# Reading a three-helix binder against the Spo0A surface

## How the starting design sits

The target is the stage 0 sporulation protein A homolog (Spo0A), from the Terrabacteria group; Spo0A is the response regulator that controls entry into sporulation in *Bacillus* and its relatives. Every verdict on binding below comes from a computed score of a modelled interface, and the structures are models too, so nothing here has been measured.

Target sequence: MEPVRVLVADDEAGLRQLVRLYLEKEGMIVGEAATGRQTLERLHQDKYDLLILDLMMPDGDGWTVCREVRREMDLPIIMLTARGEEMDRLLGFELGADDYVTKPFSPRELVARVKALLRRARNERARGNGYSFPA

Starting binder sequence: SEEEEEEEEEEKEAAKENVKEAAEFIRELIDEIRELMKEGKSEETSKRIEQALEVLDFIKKRAIHFSLEELFEEIEELKEEIKELREEHRERQ

Backbone model:
């Protein structure tokens, strides 16, 4: 009934537009951010169902965003990372990221991961009123 | 090492497939842009043209980074086609 809202945070405009177009093809509403600061501004201005977050944004902005979001919100996060950045994945686990995708990636695969994560989040919300699954 | 060379070749092949996928998507977008122009949807037409050029710039940079020279001509042809649509759109304004 209500459309899904996804925020795409990546400093590379062409990649953002490619991802946005694929998500919109699935009927999602897409917000965009090019910096960590803009990402946090968007998240405070509007409600989103999922964040796609580029860890490769300059000056560690992606890590700052992830930390802030985990403190303030129950928002699913898919991190975009570079191949071979094992430390980024380990630190992302400690900061509570929900999924990782390495660049270069297929936009179709990214959309499938977005859908899967949103499905899990919806199921967990439905169960939370009086019953929870064990981890 | 041989493992590093295999990983590099796998990454190059993945990039090649991603660039091809995006190029096919741009061809679909060209058809959409033409339809939007026929329908007189000026603001949406401008937006799609800009989006297409940004995507094309991105995949060209990726093709250069991974030395996917076989894709350069196709990307440039798509760029020129979008630029022609942009000029046609401007003339209708």
């Amino acid at each position: 009934m209500e459309p899904v809202r996804v925020l795409v945070a990546d400093d590379e405009a062409g990649l953002r537009q490619l991802v946005r177009l694929y998500l919109e093809k699935e009927g999602m509403i897409v917000g965009e951010a090019a910096t960590g600061r803009q990402t946090l501004e968007r998240l405070h201005q509007d409600k989103y169902d999922l964040l796609i977050l580029d860890l490769m944004m300059p000056d560690g902005d992606g890590w700052t965003v992830c930390r802030e979001v985990r403190r303030e919100m129950d928002l699913p996060i898919i991190m975009l990372t570079a191949r071979g950045e094992e430390m980024d994945r380990l630190l992302g686990f400690e900061l509570g990221a929900d999924d990782y995708v390495t660049k270069p990636f297929s936009p179709r695969e990214l959309v499938a991961r977005v859908k899967a994560l949103l499905r899990r989040a919806r199921n967990e919300r439905a169960r939370g009123n009086g019953y929870s699954f064990p981890a | 090492s041989e493992e590093e060379e295999e990983e590099e070749e796998e990454e190059k092949e993945a990039a090649k497939e991603n660039v091809k996928e995006a190029a096919e998507f741009i061809r679909e977008l060209i058809d959409e842009i033409r339809e939007l122009m026929k329908e007189g949807k000026s603001e949406e037409t401008s937006k799609r043209i800009e989006q297409a050029l940004e995507v094309l710039d991105f995949i060209k940079k990726r093709a250069i980074h991974f030395s996917l020279e076989e894709l350069f001509e196709e990307i440039e042809e798509l760029k020129e086609e979008i630029k022609e649509l942009r000029e046609e759109h401007r003339e209708r304004q």

The binder is a 93-residue minibinder made of three helices. In the model, helices 1 and 2 face the target, while helix 3 makes no contact with it. They cover the target helix that runs from about Ala13 to Lys25, along with the nearby segment from Lys103 to Arg108.

On binder helix 1, Asn18 hydrogen-bonds to the backbone of target Phe105, and Glu21 pairs with target Arg108 while hydrogen-bonding to Ser106. Ala22 meets Leu18 of the target, and Phe25 covers its Leu21 and Tyr22. On binder helix 2, Gln51 hydrogen-bonds to target Gln17, Glu54 and Val55 line the same stretch, Phe58 sits over Glu12, Gly14 and Leu15, and Arg62 reaches Pro104. One blemish is visible: binder Lys47 lies near target Arg20, positive beside positive.

This design is the first parent. Each trial is compared with the current parent and replaces it only if it scores above it.

## Lys25 and the Gln17 face

Trial 1 makes the substitution E28A, and the result is a large predicted loss. Glu28, on binder helix 1, has only marginal contact with target Lys25. With alanine there, the model no longer places the residue confidently, so its new contacts can't be read. Losing a negative charge near a lysine probably hurts, though so slight a contact doesn't account for the size of the drop. The parent is unchanged.

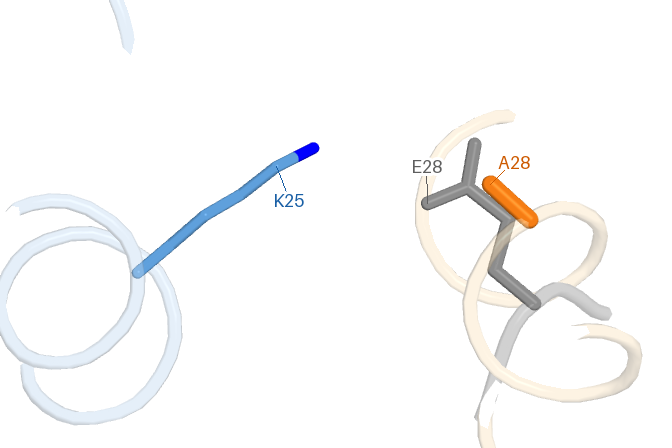
Close-up of E28A, with the old side chain in gray, the new one in orange and the target's Lys25 in blue. These views use one predicted model apiece and draw its polar contacts as dashes; only those that persist from model to model count as bonds in the text.

Trial 2 turns to helix 2 with E54W, and predicted binding is much weaker. In the parent, Glu54 lies against target Gln17. The tryptophan has no reliable modelled position, so the explanation stays tentative: a large aromatic ring may simply be too bulky where a slim, flexible side chain sat. The starting design remains the parent.

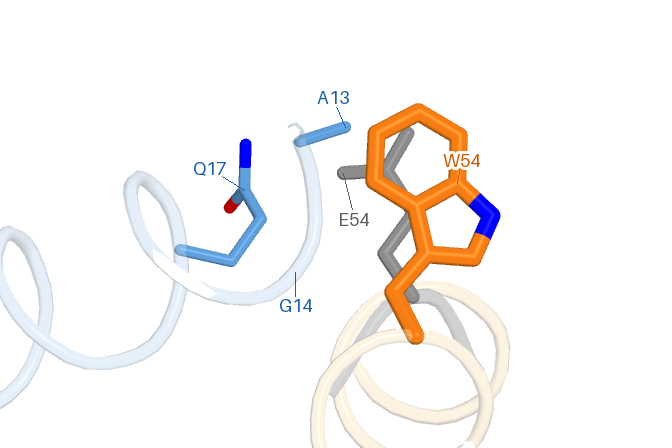
Close-up of E54W, with the target's Ala13, Gly14 and Gln17.

Trial 3 tests the same position with E54D, which scores below the parent, by a clear margin but a smaller one than tryptophan. Aspartate keeps the negative charge, so charge alone can't be what matters here. Its shorter side chain may not reach Gln17 as glutamate does, although the model gives no dependable placement to confirm that. The parent stands.

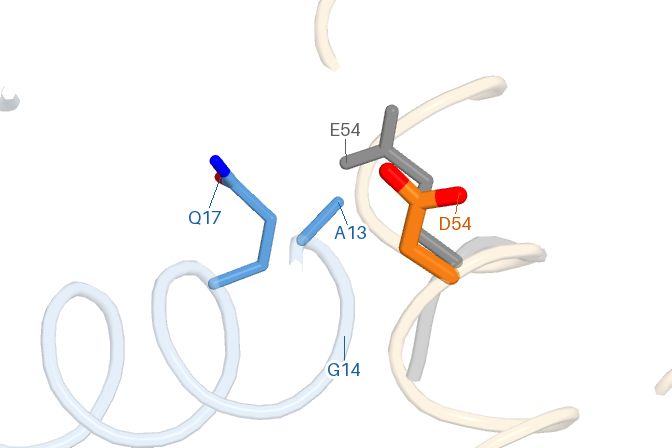
Close-up of E54D, with the target's Ala13, Gly14 and Gln17.

Trial 4 is V55Y, one position along helix 2, and the modelled interface deteriorates badly. Val55 rests on target Gln17 and Leu18, a small nonpolar side chain against a partly nonpolar patch. Tyrosine is much larger and carries a hydroxyl group, and its bulk is the likelier problem. Its own contacts can't be read with confidence, and the design isn't carried forward.

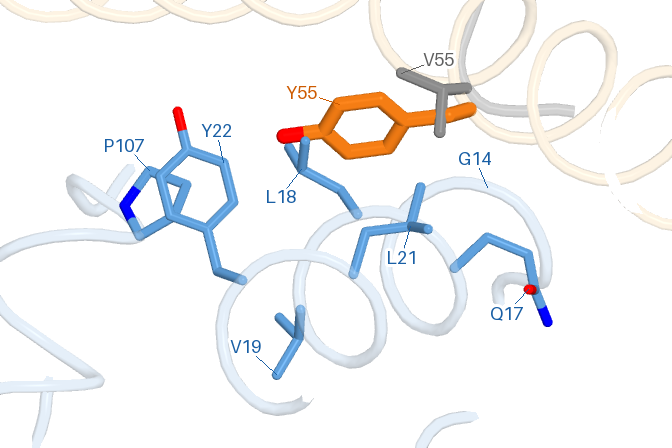
Close-up of V55Y, laid onto the earlier design's pose, with the target's Gly14, Gln17, Leu18, Val19, Leu21, Tyr22 and Pro107.

Trial 5 combines N18Y + E21V + E54I, and again the predicted loss is large. Before the change, Asn18 holds the backbone of target Phe105, Glu21 pairs with Arg108 and bonds to Ser106, and Glu54 covers Gln17. None of the replacements is placed confidently. Valine can't form a salt bridge with Arg108, which may contribute, but the trial can't divide the loss among its three substitutions. The parent is kept.

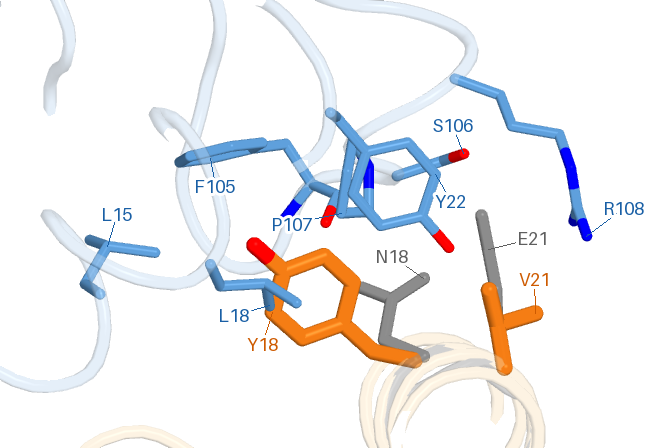
Close-up of N18Y and E21V, laid onto the earlier design's pose, with the target's Leu15, Leu18, Tyr22, Phe105, Ser106, Pro107 and Arg108.

## Pro104 and the Glu12 turn

Trial 6 is A15M, on helix 1, and it scores below the parent. Ala15 only grazes target Pro104. Methionine is longer and nonpolar, which might seem suited to a proline, but the model can't settle on a position for it. The extra length may not fit, and the contacts don't decide the matter. The starting design is still the parent.

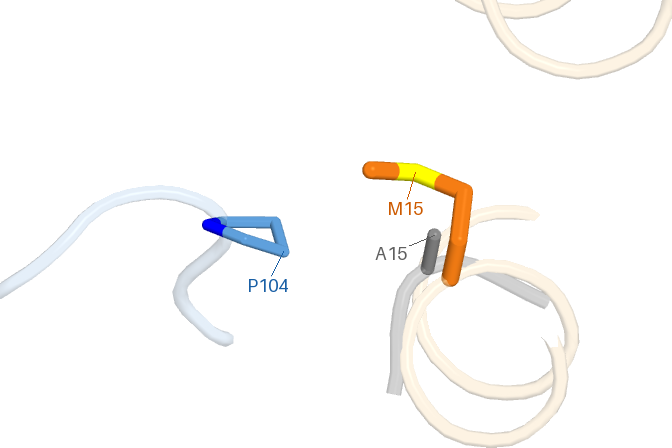
Close-up of A15M, with the target's Pro104.

Trial 7 is F58Y, on helix 2, and it brings a predicted gain. The ring stays over the same target residues, Glu12, Gly14 and Leu15, and nearby binder Lys61 now forms a salt bridge with Glu12. Tyrosine keeps phenylalanine's aromatic ring and adds a polar hydroxyl, which probably suits a site that mixes polar and nonpolar groups. This design becomes the parent.

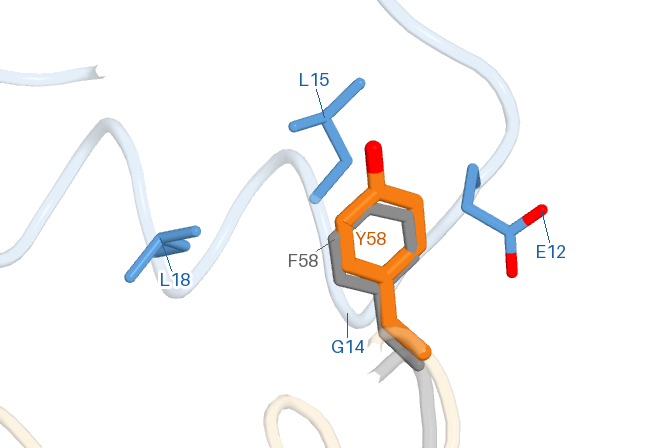
Close-up of F58Y, with the target's Glu12, Gly14, Leu15 and Leu18.

Trial 8 places A14L on helix 1, and predicted binding is weaker. Ala14 has a faint contact with target Pro104; leucine trades it for an equally faint one with target Arg83. A nonpolar side chain offers nothing to balance the arginine's charge, a likely reason for the lack of benefit. The F58Y design stays the parent.

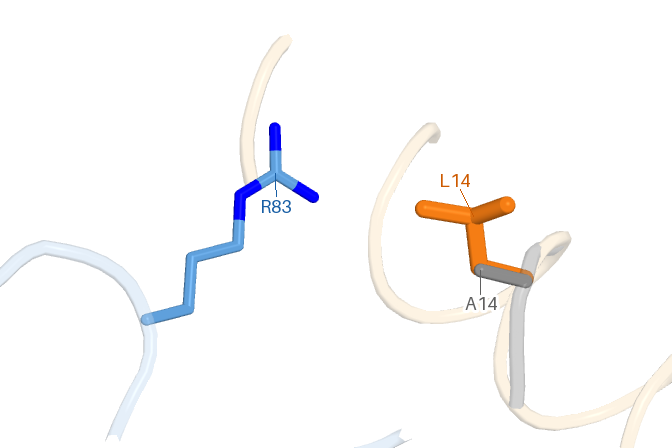
Close-up of A14L, with the target's Arg83.

## From Leu21 to Arg108

Trial 9 is L29F, further along helix 1, and the modelled interface deteriorates. This is a useful puzzle, because the contact itself grows: Leu29 just reaches target Leu21, while phenylalanine lies firmly against it. The larger ring may cost something elsewhere, but the listed contacts don't show what. The parent doesn't change.

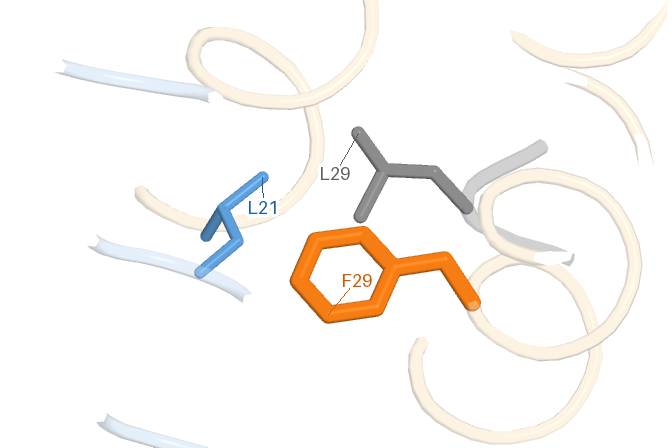
Close-up of L29F, with the target's Leu21.

Trial 10 isolates a single helix 1 position with E21M, and the predicted loss is large. Glu21 pairs with target Arg108, lies against it and hydrogen-bonds to Ser106. Methionine is uncharged, so it can't replace the salt bridge, and that is the most likely reason for the drop. The model offers no firm placement for it, and the parent is retained.

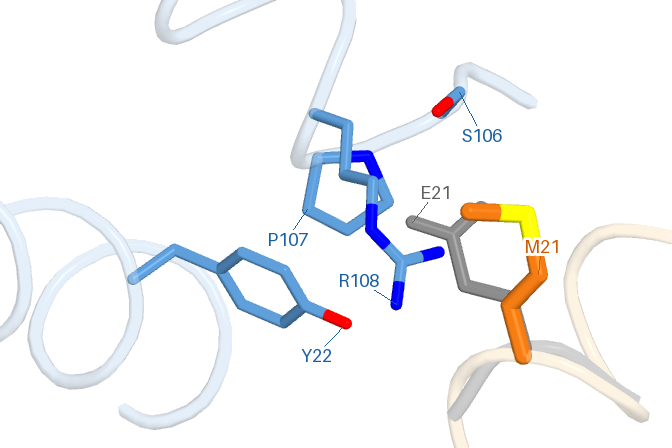
Close-up of E21M, laid onto the earlier design's pose, with the target's Tyr22, Ser106, Pro107 and Arg108.

Trial 11 is Q51R, on helix 2, and it scores far below the parent. On paper the arginine does plenty: it keeps the hydrogen bond to target Gln17, touches Gln17, Arg20 and Leu21, and forms a salt bridge with Glu24. It also brings its positive charge close to Arg20, although Lys47 no longer crowds that residue. Repulsion from Arg20 may outweigh the new pairing. Glutamine stays at 51.

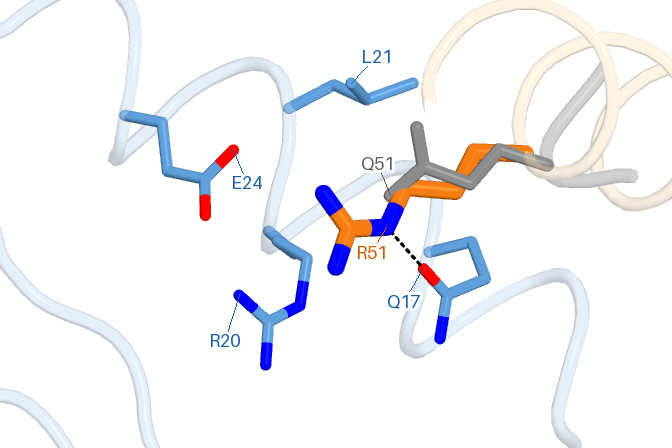
Close-up of Q51R, with the target's Gln17, Arg20, Leu21 and Glu24.

Trial 12 is A22I, on helix 1, and the modelled interface improves. Both side chains meet target Leu18, but isoleucine offers more nonpolar surface to it, which is the probable benefit. Around it, binder Arg62 gains contact with Pro104, while Asn18 loses its contact with Phe105 and Lys61 its salt bridge with Glu12. The gain therefore comes despite some losses, and A22I joins F58Y in the new parent.

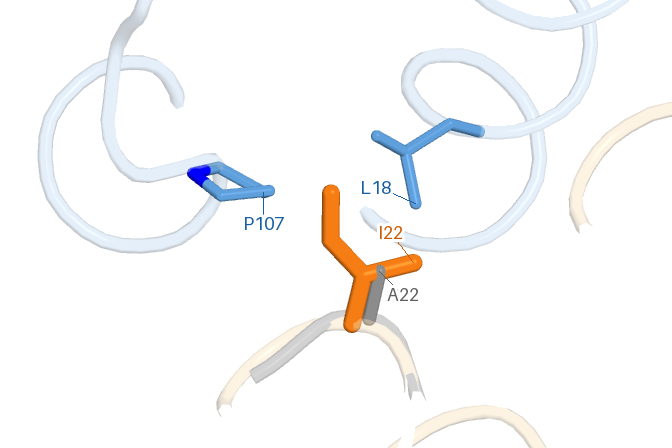
Close-up of A22I, with the target's Leu18 and Pro107.

## The Arg83 edge and the Leu21 ridge

Trial 13 is E7L, near the start of helix 1, and the score is essentially level with the parent's. Glu7 has no steady contact with the target, and leucine only brushes Arg83. With so little touching on either side, a neutral result is unsurprising. The substitution isn't kept.

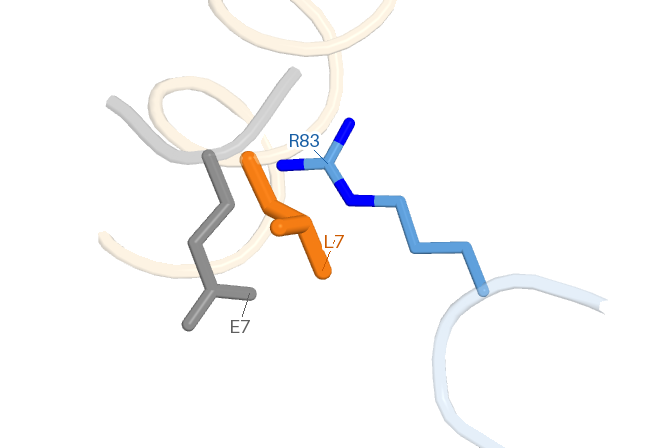
Close-up of E7L, with the target's Arg83.

Trial 14 combines A14E + A52L + F72L, and together they give a predicted gain. Glu14 forms a salt bridge with target Arg83, where alanine barely reached it. Leu52 gains a faint contact with Leu21, and position 72, on helix 3, touches nothing on the target before or after. Elsewhere, Asn18 regains Phe105, Ile22 reaches Pro107 and Glu21 adds a hydrogen bond to the backbone of Arg108, while Phe25, Gln51 and Arg62 give up contacts with Leu18, Gln17 and Pro104 respectively. Opposite charges at Arg83 are the clearest local improvement, but the credit can't be assigned to one substitution. All three enter the parent.

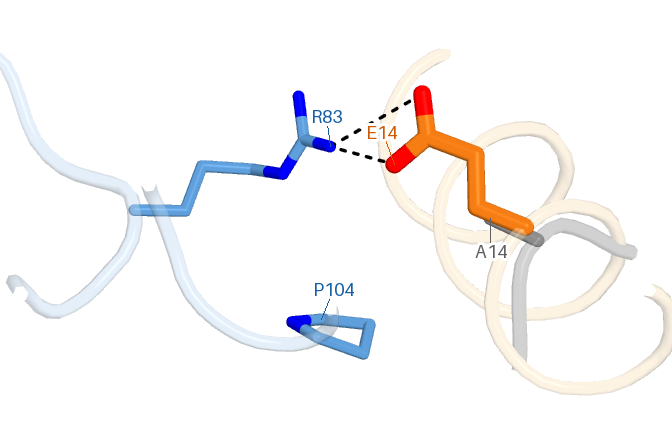
Close-up of A14E, with the target's Arg83 and Pro104.

Trial 15 is R48F, on helix 2, and predicted binding is much weaker. Arg48 lies along target Leu21, while phenylalanine hardly meets it, and Glu21 loses its hydrogen bond to the backbone of Arg108. The rigid ring may be a poorer match here than arginine's long, flexible chain. Arginine remains in the parent.

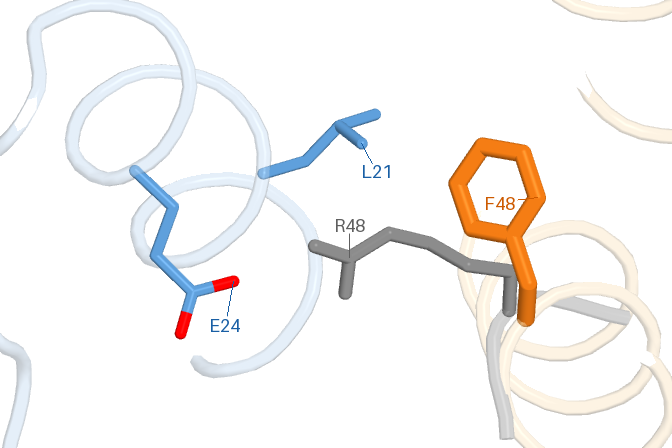
Close-up of R48F, with the target's Leu21 and Glu24.

Trial 16 is E11K, on helix 1, and the prediction hardly moves. Glu11 makes only faint contact with target Arg83 and Pro104, and lysine makes none. A positive side chain has no reason to approach Arg83, but evidently little depended on this position. The parent stays as it is.

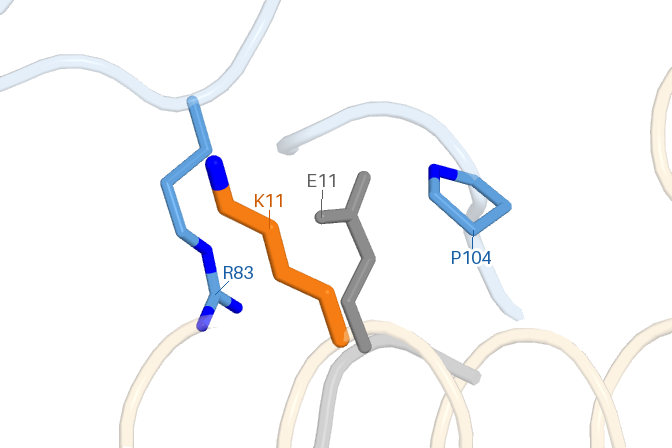
Close-up of E11K, with the target's Arg83 and Pro104.

Trial 17 combines E21L + L52F + V55I, and the result scores below the parent. On helix 2 the contacts grow: Phe52 lies against target Leu21, and Ile55 adds Leu21 to Gln17 and Leu18. On helix 1, Leu21 of the binder keeps only a trace of contact with Ser106, giving up the salt bridge and hydrogen bonds that Glu21 made. Losing that charged, polar network probably outweighs the added nonpolar contact, though the substitutions weren't separated. The parent holds.

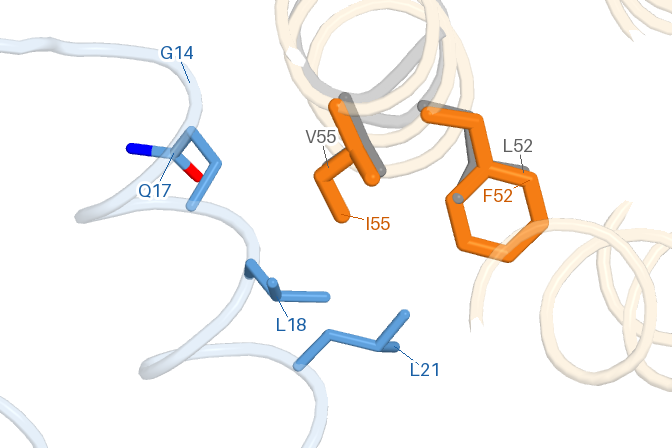
Close-up of L52F and V55I, with the target's Gly14, Gln17, Leu18 and Leu21.

## Pro104 and its neighbours

Trial 18 is R62Q, near the end of helix 2, and it scores above the parent. Arg62 only skims target Pro104, while glutamine rests properly against it. Asn18 also gains contact with Ser106, Val19 with Pro104 and Gln51 with Gln17; Tyr58 loses Leu18. Removing a positive charge close to target Lys103 is a plausible reason for the gain. The parent now carries glutamine at 62.

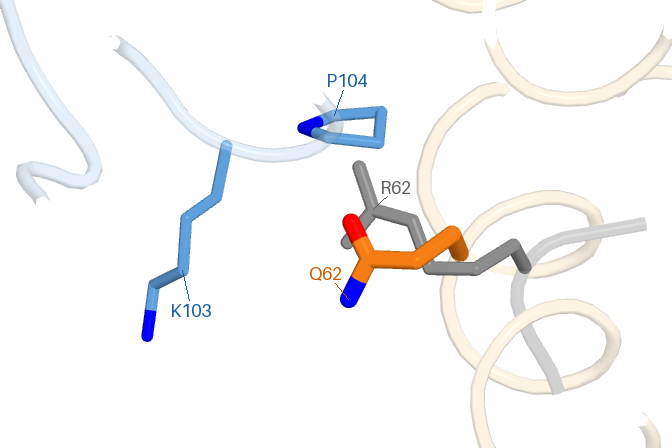
Close-up of R62Q, with the target's Lys103 and Pro104.

Trial 19 is E24P, on helix 1, and predicted binding is about the same. Neither side chain touches the target. Asn18 shifts its hydrogen bond from the backbone of Pro104 to that of Phe105 and loses Ser106, and Val19 leaves Pro104. These small rearrangements seem to matter little to the score. Proline usually disturbs helices, so a level score is no evidence that the fold tolerates it. The substitution is not carried forward.

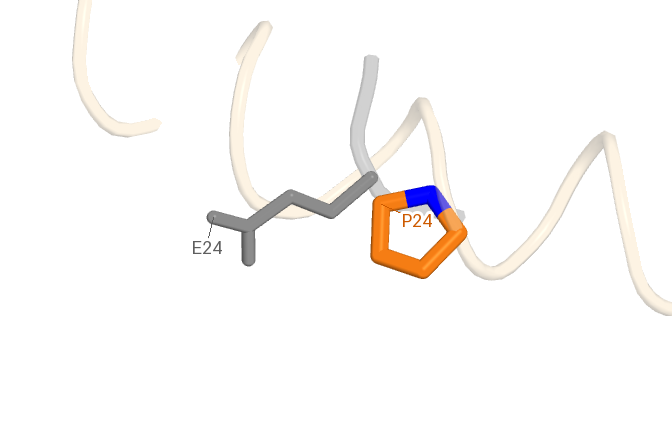
Close-up of E24P, where no target residue is close enough to be drawn.

The best design overall is therefore the parent from trial 18, carrying A14E, A22I, A52L, F58Y, R62Q and F72L. Its predicted gain over the starting design is large, and its interface is modelled with confidence.

Final binder sequence: SEEEEEEEEEEKEEAKENVKEIAEFIRELIDEIRELMKEGKSEETSKRIEQLLEVLDYIKKQAIHFSLEELLEEIEELKEEIKELREEHRERQ

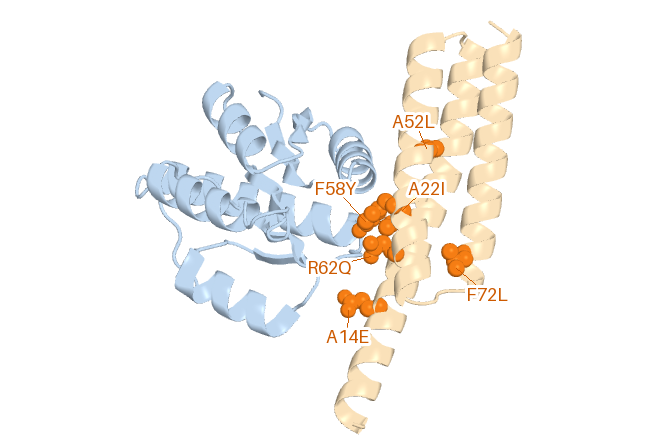
The whole final complex, with the target in pale blue, the binder in pale orange and the side chains that differ from the start as orange spheres.

## What this target wants from a binder

The predictions favor negative charge on helix 1 where the target is positive. Position 21 is the clearest case: glutamate engages Ser106 and Arg108, methionine alone brings a large loss, and valine and leucine both appear in losing combinations. Glutamate at 14 can pair with Arg83, and leucine there does worse, though the glutamate's gain came alongside other changes. Glutamate is also favored at 28, near Lys25, for reasons the contacts only partly explain.

Between these charges, the target's Leu18 and Leu21 favor nonpolar side chains of the right size. Isoleucine improves on alanine at 22, and leucine does better than phenylalanine at 29. Bigger isn't automatically better: methionine at 15 and tyrosine at 55 also lose. Isoleucine at 55 remains unresolved, having been tried only in a mixed trial.

On helix 2, the predictions favor glutamine at 51 and glutamate at 54 along Gln17, arginine at 48 beside Leu21, tyrosine at 58 over the Glu12 turn, and glutamine at 62 against Pro104. The things to avoid are extra positive charge near Arg20, a nonpolar replacement for Glu21, and added contact pursued for its own sake, since L29F and Q51R both gain contacts yet score lower. Positions 7, 11 and 24 appear to have little influence, and the separate contributions of leucine at 52 and 72 are unknown.